Mutational analysis of a minibinder against a PAS domain S-box/diguanylate cyclase protein

The target is a PAS domain S-box/diguanylate cyclase (GGDEF) domain protein from Gammaproteobacteria.

Target sequence: MLGSSRTIPFVPVAARKSGNGVNSAGCNGESQNTKLTATNRKETSCVDNQWADAILDFVGDAVLGTDTQATITYMNRAAEKLTGFSRKEAIGRPLDEIFRVIDVATRVTRANLAHHVMDSGLAVDLHNSSLLRTRDGSELAIEDAATPLYNANGEVIGALIKFHDSRYSAETTARMAYLAQHDSLTGLLNRYAFAERFEQAAALARRHGKKMVMLFIDLDNFKEVNDTLGHSVGDEILKALGQRLLGCVRATDHVCRHGGDEFVVLLSDLTEHEQAFAVVDKVREAAADLLRVGGYKPSVKLSVGISLFPNDGETLEALLPHADAAMYRVKTSRKQRRNKLRDAPIPNHGRTA

Starting binder sequence: MIDRIIELLRENARDEEDREFVDEIEKLYERFKRTGDRAIAITTIYDIVLFVIKNAGKFKNPDKLERLAEEAKDPAMRRFLYYLLNEIREEQSQ

Computed backbone of the complex, before any changes:
Amino acid sequence: MLGSSRTIPFVPVAARKSGNGVNSAGCNGESQNTKLTATNRKETSCVDNQWADAILDFVGDAVLGTDTQATITYMNRAAEKLTGFSRKEAIGRPLDEIFRVIDVATRVTRANLAHHVMDSGLAVDLHNSSLLRTRDGSELAIEDAATPLYNANGEVIGALIKFHDSRYSAETTARMAYLAQHDSLTGLLNRYAFAERFEQAAALARRHGKKMVMLFIDLDNFKEVNDTLGHSVGDEILKALGQRLLGCVRATDHVCRHGGDEFVVLLSDLTEHEQAFAVVDKVREAAADLLRVGGYKPSVKLSVGISLFPNDGETLEALLPHADAAMYRVKTSRKQRRNKLRDAPIPNHGRTA
Amino acid sequence: MIDRIIELLRENARDEEDREFVDEIEKLYERFKRTGDRAIAITTIYDIVLFVIKNAGKFKNPDKLERLAEEAKDPAMRRFLYYLLNEIREEQSQ
Repeated sequence: MLGSSRTIPFVPVAARKSGNGVNSAGCNGESQNTKLTATNRKETSCVDNQWADAILDFVGDAVLGTDTQATITYMNRAAEKLTGFSRKEAIGRPLDEIFRVIDVATRVTRANLAHHVMDSGLAVDLHNSSLLRTRDGSELAIEDAATPLYNANGEVIGALIKFHDSRYSAETTARMAYLAQHDSLTGLLNRYAFAERFEQAAALARRHGKKMVMLFIDLDNFKEVNDTLGHSVGDEILKALGQRLLGCVRATDHVCRHGGDEFVVLLSDLTEHEQAFAVVDKVREAAADLLRVGGYKPSVKLSVGISLFPNDGETLEALLPHADAAMYRVKTSRKQRRNKLRDAPIPNHGRTA
Repeated sequence: MIDRIIELLRENARDEEDREFVDEIEKLYERFKRTGDRAIAITTIYDIVLFVIKNAGKFKNPDKLERLAEEAKDPAMRRFLYYLLNEIREEQSQ
């Protein structure tokens, strides 16, 4: 009843007759097949390895097959196990209802991989960044790949998705853990890992009567840099600034990329807040001479706002907005002075230049 | 070995639709031999599985499939042939 009625998927050849609408040039890739006749034994071994690889991909992994509308037409037992949906439930349903994948770093639901490979005609293999949301709402680390399926005329007739549980892969486990804690561009803590570090540091500070200082940092004119020099130069500036900020702080301190061009620094385990002022001065100078691109050095300045633990609050929810507001006041004051005059009163930064 | 599997599928084609599907599989196999395109190899394997699943309940001579598995030199091919055989046996056992 189940297997034969719905979408057991002997599409008649006549029903597959459609124009050659997609570049099915995948078949032209290794046109070196004519060489097989010249060096038969070695070239035949290469062809045999391609059969072995195709077979191992299929029988070793969970597999979903789709038609051209990304409607599920095939599901093996491994795919039932990993997704939590039975074949009966899944066949005839859109792929996106059953195979729901989230990018670990962004937490964004990934676009339909079947449509992508059918439109491009190119296989995709995704390592170390995917979470499958199962039927019961659990998340499972997977590695997944997709390839277009063809009829004998070279027309795309659907897609094959393969995936496997990657919890036992040491590289995948380590990468998932890293991406859960770090910003992929700069390698700094992401905002979620920073919050955890803050709670730990705050608990120790309360226990031992210590103080902390939080810095909220914004790059002045960063959008202008991207617009003028391109986003790849902007990205290099962010990476360089991240390394400079790490150089400004101790091992007990924490540096986070909070958002696009915003950084947060937690200076912990302080006897007095004044101990942070030298670090603030270093941070203000961290943007100087960040990057050389073909001999060019973009001029970037930082706006820095400060909040004091415990004086300005004892929670991240209190301290972060306070530092942000202080940072914004600095940024706004520079705009006003730049508009009226060019002289900016910068506390104690030009002392020994 | 793929050619021998195709022969076995043809022996198990029960109607014209089955024979046309086996013909399609054979055309895919020939296209792979000309092109070396991995996606064509994957499609060929996929269609072999679909045929076996459709015909598993009345699949004739599963012993031939087991003999092919025993003759297979490549471990991946042997695993595939046992995979196909398992699908047949599970369906026939109900």

All structures and binding outcomes described here are computed predictions, not measurements.

In the K54R variant, predicted recognition of the target is about the same as in the starting design. Binder position 54, in helix 3, makes no steady target contact as lysine or arginine, and the mutation conserves its positive charge, which probably explains the tolerance. The starting design remains the running best.

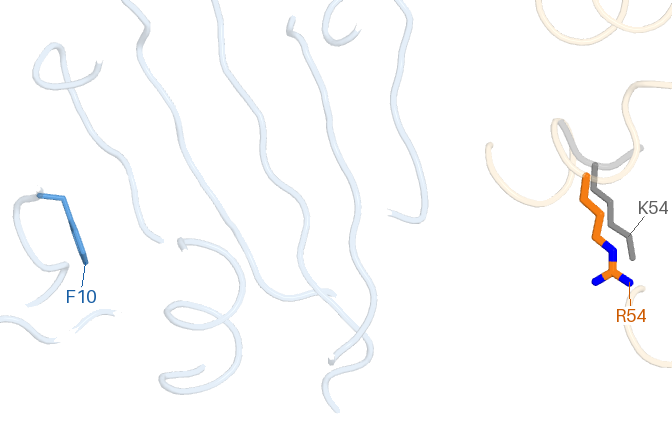
K54R is shown with target Phe10, with the old side chain in gray, the new one in orange and the target in blue. Each close-up shows one of several predicted models, with close polar atoms joined by dashes; the text goes by what most predictions agree on, which may be fewer bonds.

Once G36L is made, the modelled interaction with the target is severely undermined. Gly36 lies in a binder loop and only grazes target Gln50, yet with leucine there the binder cannot be placed confidently. The loop may need glycine's backbone freedom, or may lack room for a branched side chain. The mutation is dropped.

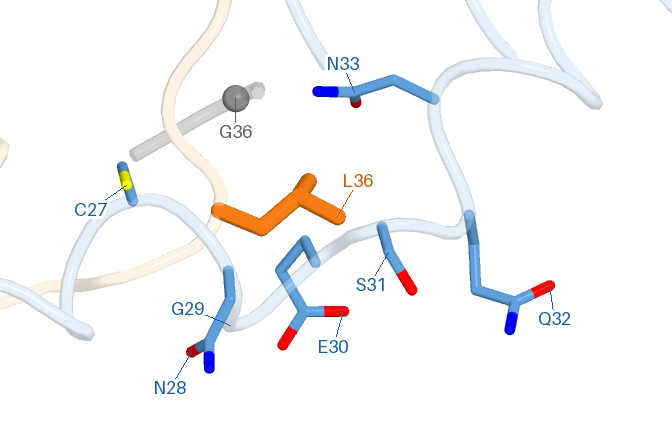
The G36L variant is laid onto the earlier design's pose, with target residues Cys27 through Asn33.

The predicted affinity of the Y46F variant, set against the running best, comes out even. In binder helix 3, either ring rests against target Gly65, Tyr74, Leu149 and Leu160, suggesting that this largely nonpolar patch does not require the hydroxyl. The pose shifts and binder Thr43 loses its packing against target Tyr150, at no evident cost. The binder keeps Tyr46.

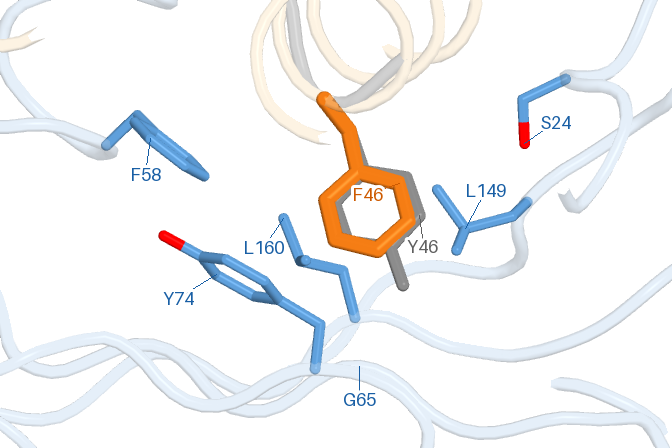
Y46F is shown with the old binder laid onto the new pose, among target residues including Phe58, Gly65, Tyr74, Leu149 and Leu160.

In the I2M variant, recognition of the target is predicted to be better. Binder residue 2, in helix 1, contacts target Trp51 before and after, but the pose shifts. Binder Ile45 gains contact with target Ala54, binder Tyr46 reaches target Phe58, and binder Met77 trades target Ile55 for Trp51. The longer, more flexible methionine may let the binder settle more closely around this hydrophobic target helix. This variant becomes the running best.

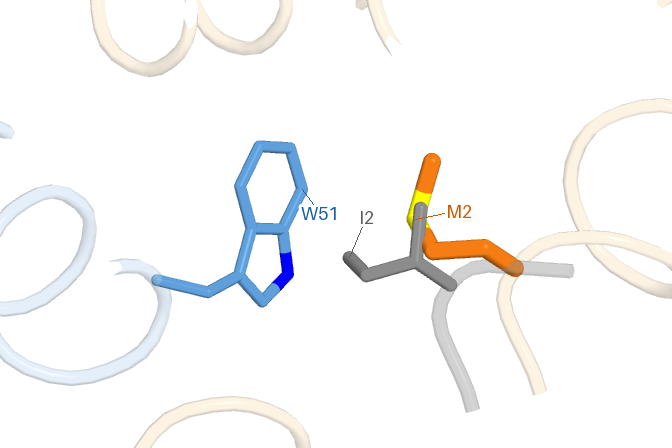
I2M is shown with target Trp51.

Once I45K is made, the computed interaction is greatly weakened. Ile45, in binder helix 3, sits among target Trp51, Ala54, Ile55 and Phe58, whereas the lysine variant has no reliable binding arrangement. Burying a charge among these nonpolar side chains is the likely penalty, and isoleucine is retained.

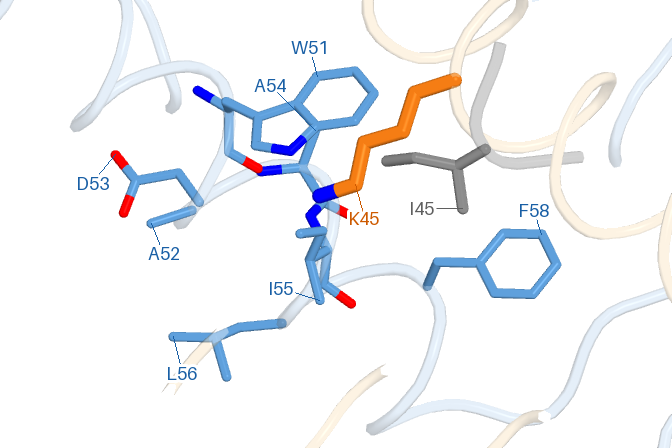
The I45K variant is laid onto the earlier design's pose, with target residues including Trp51, Ala54, Ile55 and Phe58.

The expected affinity of the V49F variant comes out far behind that of the running best. Phenylalanine at this helix 3 position touches target Phe58 and Tyr74, as valine does. However, binder Tyr83 loses its packing against target Phe58 and its hydrogen bonds to target Tyr74 and Asn76, suggesting that the larger ring crowds this part of the interface. A new salt bridge from binder Glu87 to target Arg77 does not compensate, and valine stays.

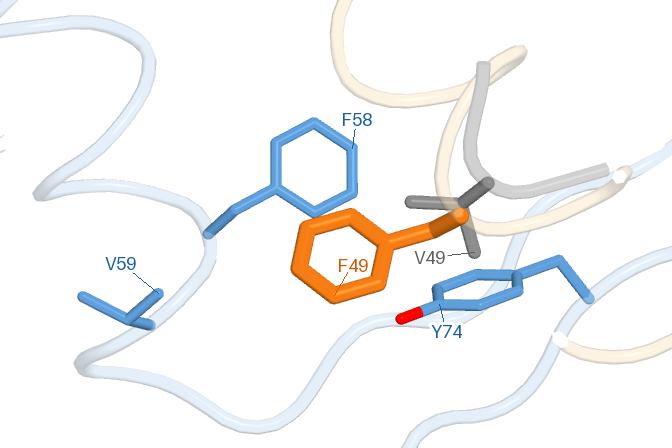
V49F is shown with target Phe58, Val59 and Tyr74.

In the variant combining L28H and I45F, predicted recognition is much poorer. In the running best, Leu28 of binder helix 2 lies against target Asn151 and Ala152, while binder Ile45 covers the hydrophobic face between target Trp51 and Phe58. The variant yields no confidently modelled complex. Histidine may be too polar for the first site, or phenylalanine too bulky for the second, but their effects cannot be separated. Neither is kept.

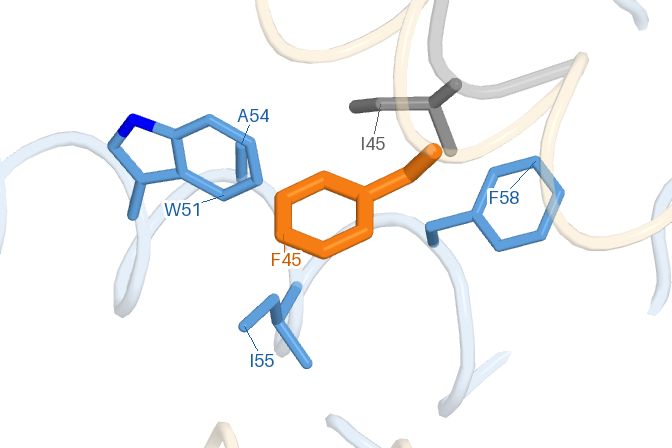
I45F is shown with target Trp51, Ala54, Ile55 and Phe58.

Once T43S and E90Q are made, the modelled interaction is strengthened. In binder helix 3, Ser43 keeps threonine's packing against target Tyr150 and the hydrogen bond to its backbone, but gives up contact with target Leu149. In binder helix 5, Gln90 still lies against target Arg77 and replaces the salt bridge with hydrogen bonds to target Arg77 and Glu80. A neutral amide may suit this pair of opposite charges better than a carboxylate does. The pose also shifts, and binder Met77 leaves target Trp51. Neither mutation can be credited alone, and both join I2M in the running best.

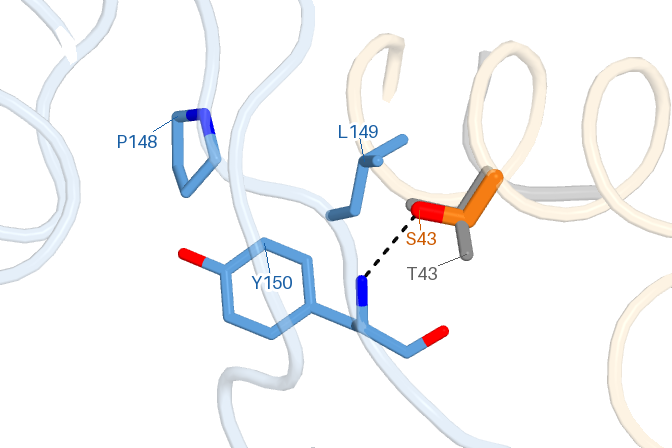
T43S is shown with target Pro148, Leu149 and Tyr150.

The predicted affinity of the variant carrying E24R and I45M, set against the running best, comes out far behind. Glu24, in binder helix 2, packs against target Ala152 and hydrogen bonds to its backbone, whereas arginine only brushes it. Binder Met45 retains contact with target Trp51, Ala54 and Ile55 but loses Phe58, and the hydrogen bond from binder Gln90 to target Glu80 also disappears. A looser hold on the target loop, the target helix or both could be responsible. Both mutations are discarded.

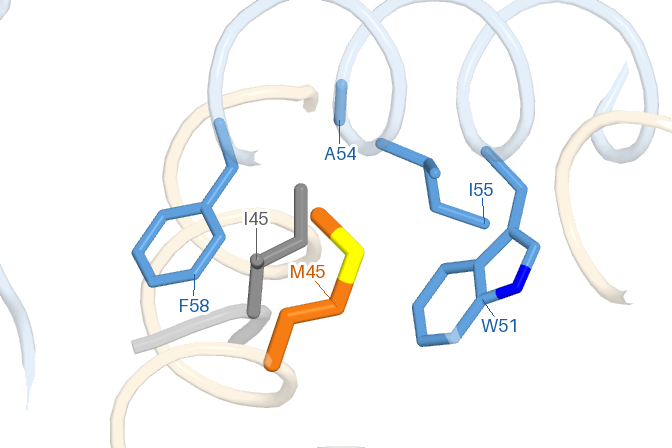
I45M is shown with target Trp51, Ala54, Ile55 and Phe58.

In the variant with A76E and Y83M, both in binder helix 5, predicted recognition is intact. Glu76 keeps alanine's contacts with target Ile55 and Leu56 but not Ala52. Met83 scarcely reaches target Phe58 and Val59, against which tyrosine packs, and lacks its hydrogen bonds to target Tyr74 and Asn76. Binder Glu87, Gln90 and Glu91 also lose polar links to target Tyr74, Glu80 and Arg87, respectively. New packing of binder Met77 against target Ile55 and binder Phe80 against target Val59 may compensate, though the contacts do not fully explain the even result. The running best is unchanged.

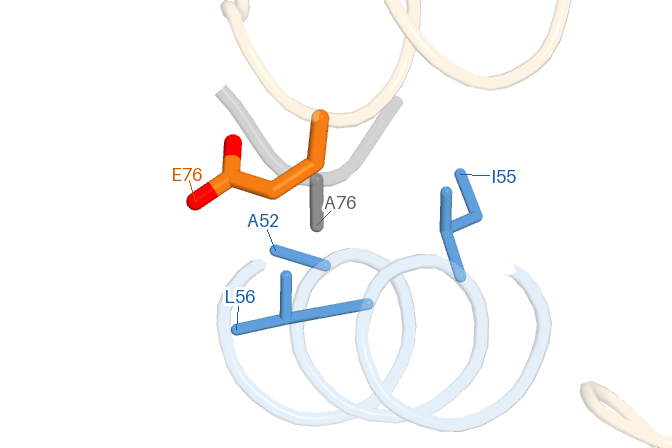
A76E is shown with target Ala52, Ile55 and Leu56.

Once F32V and E87K are made, the computed interaction is sharply undermined. Phe32, in binder helix 2, spans target Val47, Gln50 and Trp51, of which the smaller valine reaches only Trp51. Glu87, in binder helix 5, hydrogen bonds to target Tyr74 and forms a salt bridge with target Arg87, whereas lysine finds no steady partner. Hydrogen bonds from binder Tyr83 to target Asn76 and from binder Gln90 to target Arg77 are lost too. Reduced packing and charge reversal may each contribute, and neither mutation is carried forward.

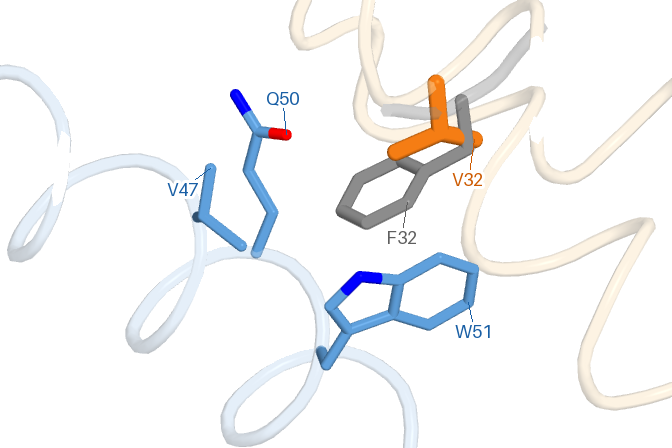
F32V is shown with target Val47, Gln50 and Trp51.

The expected affinity of the R38H variant comes out even with the running best. Arg38, in binder helix 3, forms a salt bridge with target Asp57. In a shifted pose, histidine hydrogen bonds to that aspartate and packs against it and target Ala54, apparently a comparable exchange. Arginine is retained.

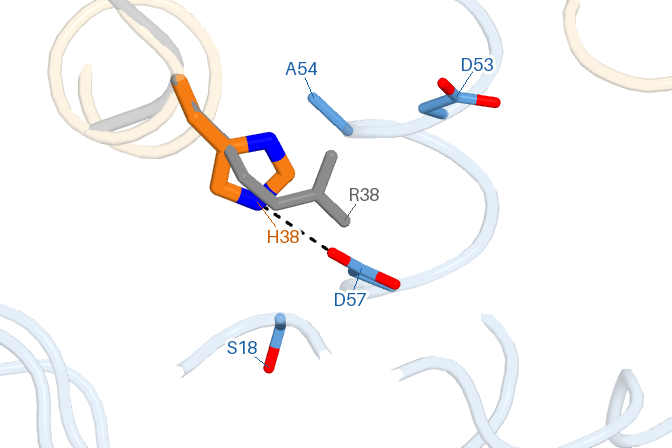
R38H is shown with the old binder laid onto the new pose, with target Ser18, Asp53, Ala54 and Asp57.

In the E24V variant, recognition of the target is predicted to be poorer. The valine side chain cannot make glutamate's hydrogen bond to the backbone of target Ala152 and hardly contacts that residue. Arginine at this binder position loses the same contacts, consistent with glutamate helping to secure the target loop. The mutation is not kept.

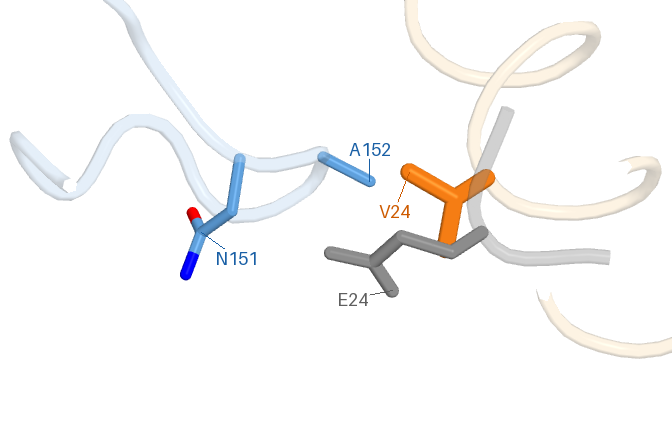
E24V is shown with target Asn151 and Ala152.

The best design overall carries I2M, T43S and E90Q. It is predicted to bind far better than the starting design, and its interface is modelled with confidence.

Final binder sequence: MMDRIIELLRENARDEEDREFVDEIEKLYERFKRTGDRAIAISTIYDIVLFVIKNAGKFKNPDKLERLAEEAKDPAMRRFLYYLLNEIRQEQSQ

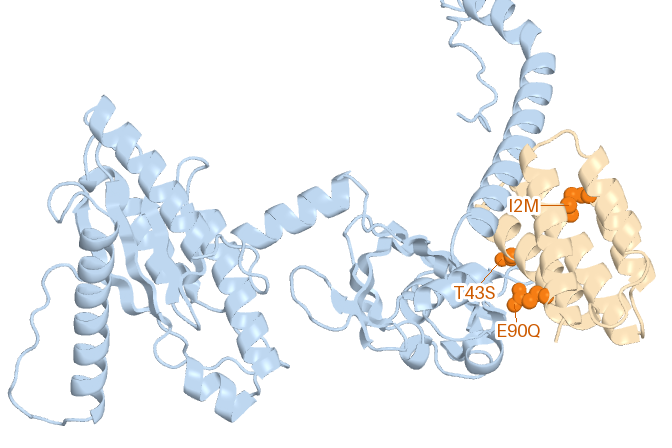
The final complex is shown with the target in pale blue, the binder in pale orange and the I2M, T43S and E90Q side chains as orange spheres.

The predictions favor a binder that covers target Trp51, Ile55, Phe58 and Tyr74 with closely fitted hydrophobic side chains. On the binder, this means methionine at position 2, isoleucine at 45, a compact valine at 49 and either tyrosine or phenylalanine at 46, probably with a large aromatic residue at 32. Around this core, the predictions favor hydrogen bonds from binder Glu24 and Ser43 to the target backbone at Ala152 and Tyr150, and a neutral binder Gln90 facing target Arg77 and Glu80, although Ser43 and Gln90 are supported only as a pair. Binder position 38 can meet target Asp57 with arginine or histidine, and binder Tyr83 is replaceable by methionine, at least alongside A76E.

The predictions disfavor leucine in place of binder Gly36, a positive charge at 45, a bulky ring at 49 and valine at 24. Histidine at 28, arginine at 24, phenylalanine or methionine at 45, valine at 32 and lysine at 87 also warrant caution, though the evidence against each comes only from paired mutations.